Mutating a nanobody against tRNA pseudouridine synthase A

The target is tRNA pseudouridine synthase A from Clostridia, or possibly one domain of it: MRYKITVEYFGKNYSGWQTQKNGIGIQHVLESALSELLAQPVMVVGSGRTDAGVHAMGQVAHFDAQTPIPPEKIAFAANTVLPEDIKIKSCEPAPPDFHAQYGAKRKTYLYKTYVSRSASPLRDSHYAQIIPPVDIEAMRRSAKALIGKHDFIAFSASGRTVKTTVREIYRLDITENGDEIYFEIEGNGFLYNMVRIIVGTLVYVGKGKLPESITEEMLASGSRVTGGKTFPPQGLYLKDVTYQ

The starting binder is a nanobody: QVQLVESGGGPVEAGGSLRLSCAASGRTFIPFAMAWFRQAPGKEREFLSVLFWFLGRTSIADSVKGRFTMSRDPAKITVYLQMNGLKPEDTAVYYCAARGPRSWGDNPDESLYDDWGQGTQVTVSS

Co-folded model of the target and the binder:
Amino acid sequence: MRYKITVEYFGKNYSGWQTQKNGIGIQHVLESALSELLAQPVMVVGSGRTDAGVHAMGQVAHFDAQTPIPPEKIAFAANTVLPEDIKIKSCEPAPPDFHAQYGAKRKTYLYKTYVSRSASPLRDSHYAQIIPPVDIEAMRRSAKALIGKHDFIAFSASGRTVKTTVREIYRLDITENGDEIYFEIEGNGFLYNMVRIIVGTLVYVGKGKLPESITEEMLASGSRVTGGKTFPPQGLYLKDVTYQ
Amino acid sequence: QVQLVESGGGPVEAGGSLRLSCAASGRTFIPFAMAWFRQAPGKEREFLSVLFWFLGRTSIADSVKGRFTMSRDPAKITVYLQMNGLKPEDTAVYYCAARGPRSWGDNPDESLYDDWGQGTQVTVSS
């Protein structure tokens, strides 16, 4: 039987979704816990990889298993043995042809920042710092060019092979709450480091270090080197993934 | 790479006890299964015990059953081998090893283990 799970994790102590040479991935922990719990090899397939240090509110994955244990009890039992920073929020049966990665229609990322000259120890595991001043309306104007279907190669890091670099961003909202700025980005899929590069580029626009037209220029040229730096992973959250 | 570090070895008199420890060094490590092996001088490496991490289940080789027990401390990501009633024939280098979920069961085959410690010497005198 195939199962669909939704997973929440705090990524600080992990090398991302997949295990890397320098650390353990979220996937490995889930596979190990579920394999032991269900007394069979369990492979967990995520909707997509999250980078080292990136968090998730609603990562989606699937696995196959043969077990008399009801799905809701699988999540409960796994959570009693999973580390404090990884929890299965739900487990439900899924059709045999459900695929967490290939069936995904939309993904939403949230990027959290705070604006301060001083570091904030209480927030630095969950947010990225922006040194003021920053012009949020300039960021909103620059972000408009990113909406829609484009070749996003300029907003990707090297080191992964993909079939295409064309993606579609449906929504990019920049909101404020006190000294905090939130970037919410919804699209059909994202390239390696793409959200973090977008946020870093927009922040450099907001700080006056890059022109507002830089987003249009990067889309046209395909050149990564003209953009802002890749923003830190601890501000990024995979918020949710939706299916048809 | 994960580095596993054994400790707690040393000289001990026959009939005595030792507790060996194995912890990961240098980075976050969450095992699936951890095992103890030993190698006496001039002999092949011998499986002693395996612990499956998330439920804490253990399996122990017949040769040391009743004398050795394996346990863990989840908070420290550490496994232990408690060795009681030690005999001169228990003199060996003791190794900690770890493996992923690719193989199920308590299979003693050392080739299934990907990560190994350097070993700790246990010497039992009469």

The site centers on a helical stretch of the target from Gln27 to Leu37, with helical Ala77 and Val81 and neighboring loop residues such as Asn13, Ile24 and Pro41. The nanobody meets it mainly through its binding loops, CDR1, CDR2 and CDR3. Numbering runs sequentially along each chain rather than by an antibody scheme.

Every structure and every change in binding described here is a prediction, and none has been measured. Each variant is made from, and compared with, the working design, meaning the best so far.

What happens when F29R and P108S are made together? Binder Phe29, in CDR1, only grazes target Ile24, and Pro108, in CDR3, has no steady contact. The modelled interface improves greatly, and both mutations enter the working design. Neither new residue holds a steady contact. Binder Phe54 gains target Val29, while binder Gln1 and Thr28 lose hydrogen bonds. The contacts do not explain the gain, and neither mutation can be credited alone.

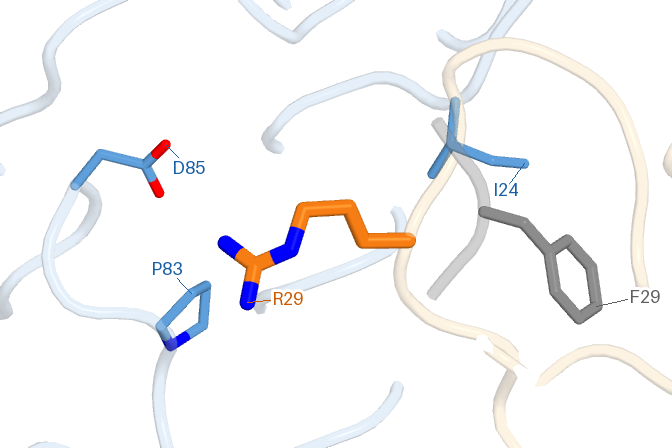
F29R near target Ile24, Pro83 and Asp85, with the old side chain gray, the new one orange and target residues blue. Dashes in these pictures mark polar contacts in a single prediction; the text counts only contacts that most of the models share.

What does F54Q do in CDR2? Binder Phe54 rests against target Val29, Ser32, Ala33 and Val81, and its backbone hydrogen-bonds to target Glu36. The mutation is computed to be strongly unfavorable. The variant cannot be placed reliably on the target, probably because a polar amide is a poor substitute for a ring on this largely nonpolar patch.

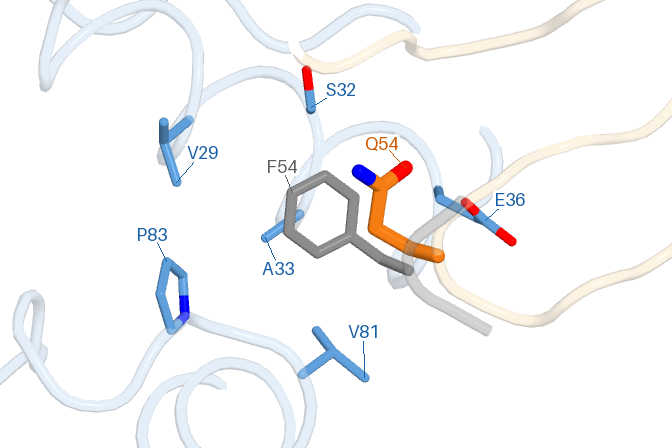
F54Q with target Val29, Ser32, Ala33, Glu36 and Val81.

How does T28I fare alongside P101Y? Binder Thr28, in CDR1, brushes target Gly23 and Ile24, while Pro101, in CDR3, sits against target Glu31 and Ser32. The modelled interface deteriorates sharply. Ile28 hardly reaches the target, but Tyr101 adds target His28 and Met43 and hydrogen-bonds to Glu31. Extra contacts evidently do not guarantee a gain. Losing proline's rigidity may be costly, though the pair leaves the cause open.

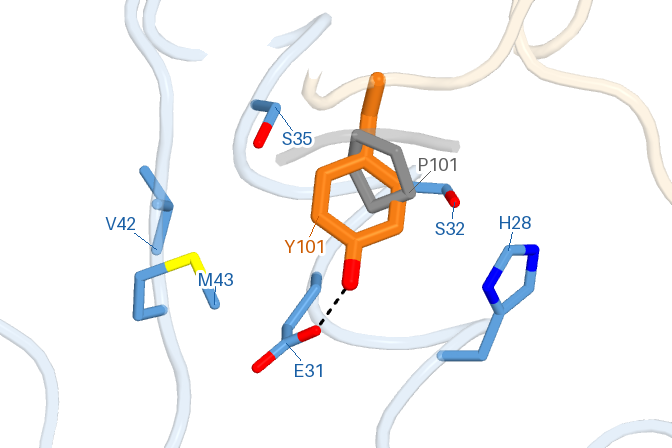
P101Y with target His28, Glu31, Ser32 and Met43.

What follows from F52I with F54L? In CDR2, binder Phe52 leans on target Glu36, and Phe54 covers the patch around target Val29 and Val81. Together the mutations are computed to be highly unfavorable, and no dependable binding position emerges. Both new side chains are hydrophobic, so ring size or flatness may matter at one or both positions.

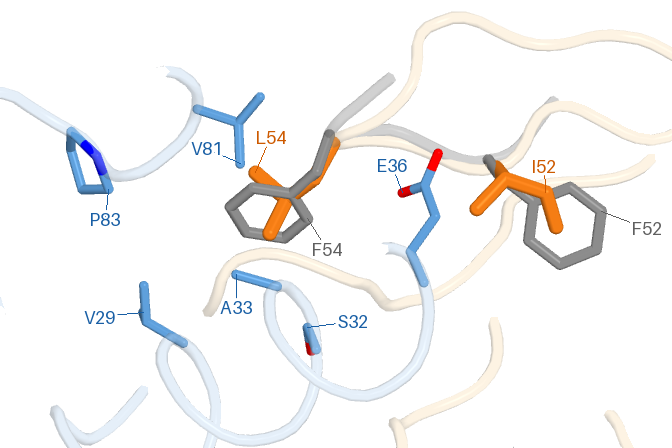
F54L and F52I, laid onto the earlier design's pose, with target Val29, Ala33, Glu36 and Val81.

What is the effect of L55F? Binder Leu55, in CDR2, lies against target Glu36 and hydrogen-bonds to it through the backbone. The modelled interface improves, and Phe55 joins the working design. The ring keeps those contacts and also reaches target Leu37 and Val81, while the backbone of binder Gly56 gains a hydrogen bond to Glu36. The larger side chain probably buries nonpolar surface that leucine leaves uncovered.

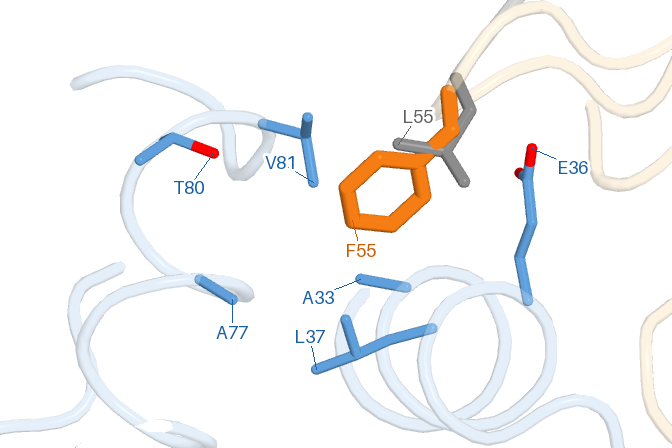
L55F with target Glu36, Leu37, Ala77 and Val81.

Does reversing a charge with R29D matter? Binder Arg29 has no steady target contact at this stage. The reversal is computed to be unfavorable. Asp29 makes no lasting contact either, and binder Gly56 loses its hydrogen bond to target Glu36. Direct contacts at position 29 offer no explanation, but a negative charge may be unwelcome at a site that includes target Glu31 and Glu36.

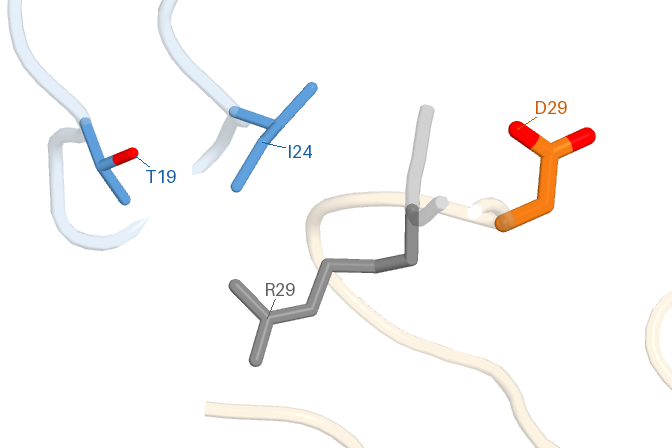
R29D with target Thr19 and Ile24.

How does P101H behave on its own? Binder Pro101 now nestles against target His28, Glu31 and Ser32. With histidine there, the modelled interface deteriorates. His101 hydrogen-bonds to Glu31 and Ser32 but gives up His28, and the bond from binder Gly56 is lost. Proline restricts the backbone, and the shape it gives CDR3 may be worth more than new polar contacts.

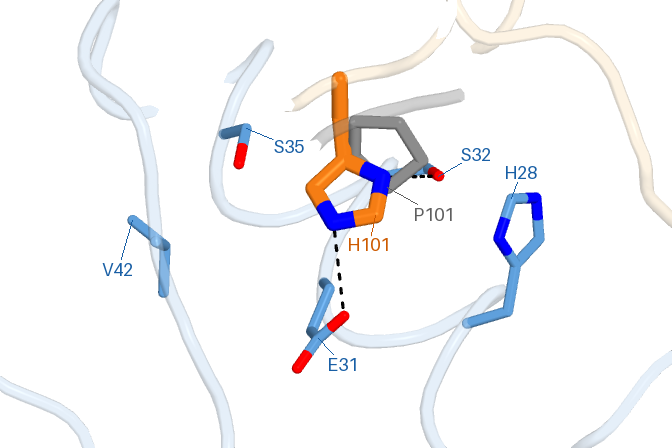
P101H with target His28, Glu31 and Ser32.

What comes of T28V? Binder Thr28 lies against target Ile24 in the working design. The modelled interface is essentially unchanged, so threonine stays. Val28 has no steady contact, while binder Ile30 picks up target Val29 and binder Phe32 picks up target Glu36. Valine is shaped like threonine but lacks its hydroxyl, which suggests that the hydroxyl contributes little here.

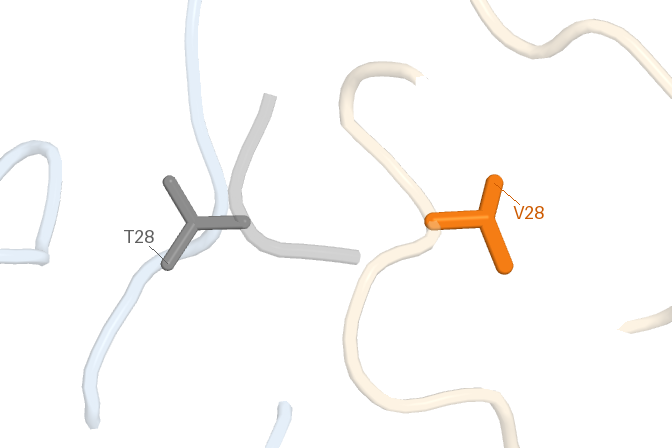
T28V, with the old binder laid onto the new pose and no target residue close enough to be drawn.

What if F55R and P101K introduce positive charges together? Binder Phe55 touches target Glu36, Leu37 and Val81, and Pro101 touches target His28, Glu31 and Ser32. The pair is computed to be very unfavorable, leaving the nanobody's placement uncertain. Nearby glutamates might seem to invite these charges, but the variant gives up both a nonpolar ring and a rigid proline. Either loss could be responsible.

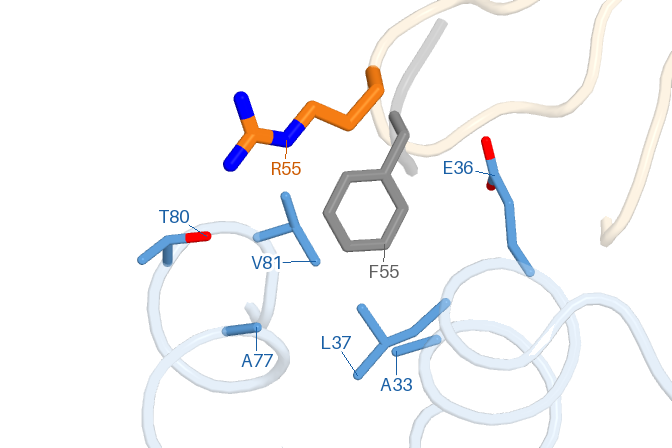
F55R, laid onto the earlier design's pose, with target Glu36, Leu37 and Val81.

Where does T28R lead? The mutation replaces binder Thr28, which rests on target Ile24, with a long, charged side chain. The modelled interface holds about level, and the working design keeps threonine. Arg28 lies against target Asn13 instead and forms no salt bridge, so it seems to trade one peripheral contact for another.

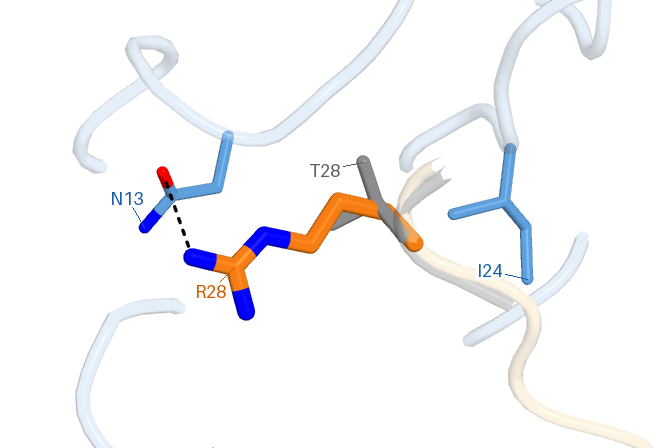
T28R with target Asn13 and Ile24.

How does the target respond to F55I? The ring of binder Phe55 spans target Glu36, Leu37 and Val81. The modelled interface deteriorates severely. Ile55 retains the contact and backbone hydrogen bond with Glu36 but misses Leu37 and Val81, as leucine does. This supports the idea that position 55 needs reach as well as hydrophobicity. Isoleucine's branch next to the backbone may also suit the loop poorly.

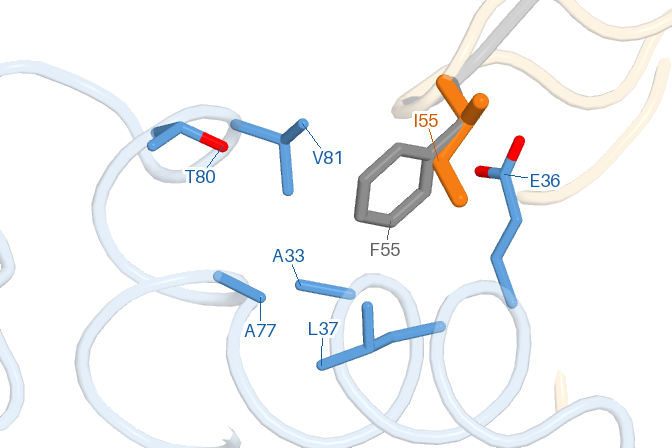
F55I with target Glu36, Leu37 and Val81.

What do I30G and F54V do together? Binder Ile30, in CDR1, hydrogen-bonds through its backbone to target His28, and Phe54 covers target Val29, Ser32, Ala33 and Val81. This combination is computed to be heavily unfavorable. Gly30 only skims His28, and Val54 keeps most of the patch but loses Val29. Glycine may loosen CDR1, and valine may underfill the space left by the ring, but their shares cannot be separated.

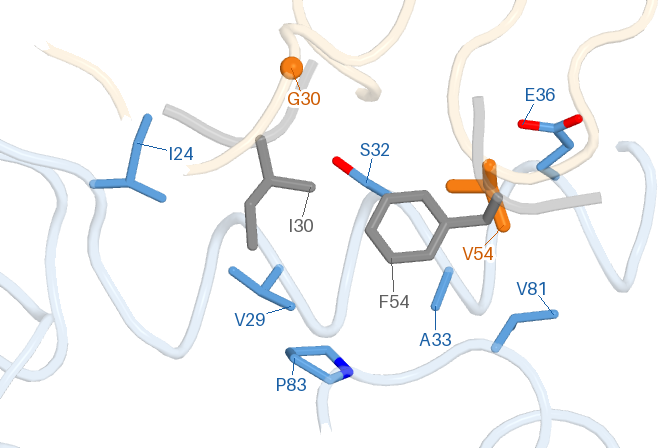
F54V and I30G with target Ile24, Val29, Ala33 and Val81.

What about leucines in two loops, F54L and P101L? Binder Phe54 occupies the patch between target Val29 and Val81, and Pro101 adjoins target His28, Glu31 and Ser32. The modelled interface deteriorates drastically, and no trustworthy arrangement of the complex is found. Neither mutation is isolated, but the result fits the other variants that remove this ring or this proline.

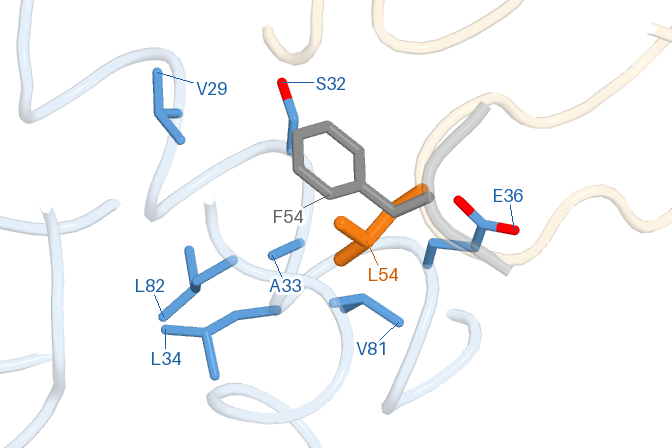
F54L, laid onto the earlier design's pose, with target Val29, Ser32, Ala33 and Val81.

What difference does T28L make? Binder Thr28 still sits against target Ile24. The mutation is computed to be favorable and is carried into the working design. Leu28 itself has no steady contact, but binder Arg29 now hydrogen-bonds to the backbone of target Asn13, and both Arg29 and binder Ile30 settle against target Ile24. The Gly56 hydrogen bond and the contact of Pro101 with target His28 are lost. The benefit is probably indirect, through a repositioning of CDR1 that valine and arginine do not achieve.

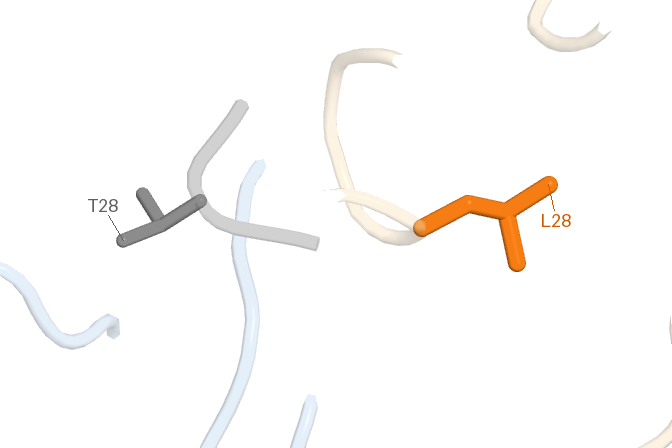
T28L, with the old binder laid onto the new pose and no target residue near enough to be drawn.

What does F32L change in CDR1? Binder Phe32 lies along target Ser32, Ser35 and Glu36. The modelled interface deteriorates, so phenylalanine stays. Leu32 keeps Ser32 and Glu36 but loses Ser35, which suggests that the broad ring covers this face of the helix more fully.

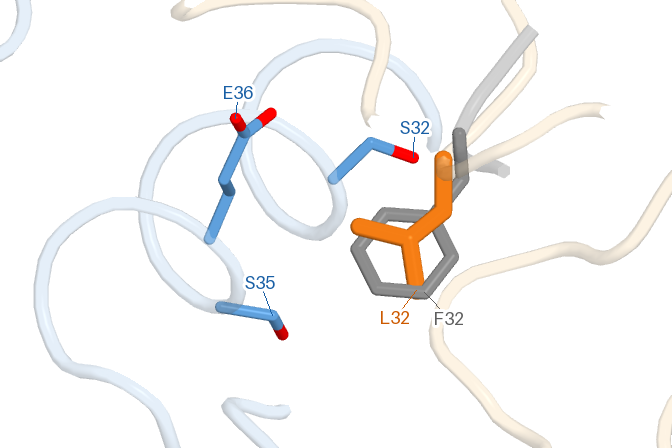
F32L with target Ser32, Ser35 and Glu36.

The best design overall carries T28L, F29R, L55F and P108S. Its interface is modelled with confidence and is predicted to be far better than the starting one.

Its sequence is: QVQLVESGGGPVEAGGSLRLSCAASGRLRIPFAMAWFRQAPGKEREFLSVLFWFFGRTSIADSVKGRFTMSRDPAKITVYLQMNGLKPEDTAVYYCAARGPRSWGDNSDESLYDDWGQGTQVTVSS

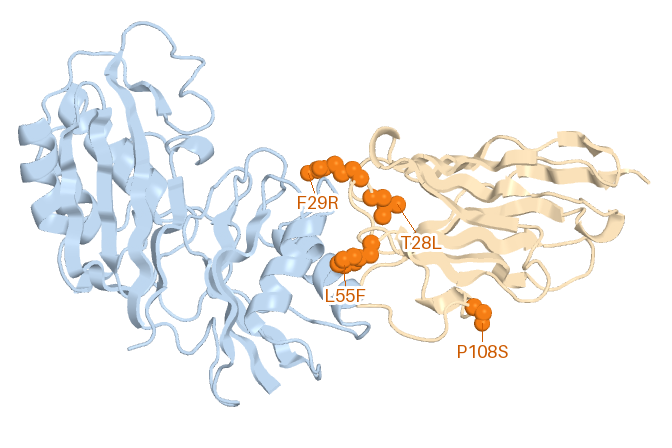
The whole final complex, with the target pale blue, the binder pale orange and side chains that differ from the start as orange spheres.

Against this target, the predictions favor aromatic rings laid along the helix. Binder Phe54 covers target Val29, Ala33 and Val81, Phe55 extends to target Leu37, and Phe32 covers target Ser32 and Ser35. Target Glu36 is a hub, touched by binder Phe52 and hydrogen-bonded by the backbone at binder positions 54 and 55.

In CDR3, the predictions favor rigid Pro101 beside target Glu31 and Ser32. Binder Arg102 forms a salt bridge with Glu31, and Trp104 reaches target Ser35, Ala39, Gln40 and Pro41, though neither is tested by mutation. In CDR1, leucine is preferred at position 28 and arginine over aspartate at 29, with Arg29 and Ile30 meeting the target loop around Ile24.

The models argue against a polar side chain at binder position 54, smaller aliphatic ones at 32 or 55, a negative charge at 29, and trading Pro101 for extra hydrogen bonds. Shrinking Phe52, Phe54 or Ile30 also looks risky, although that evidence comes only from paired mutations.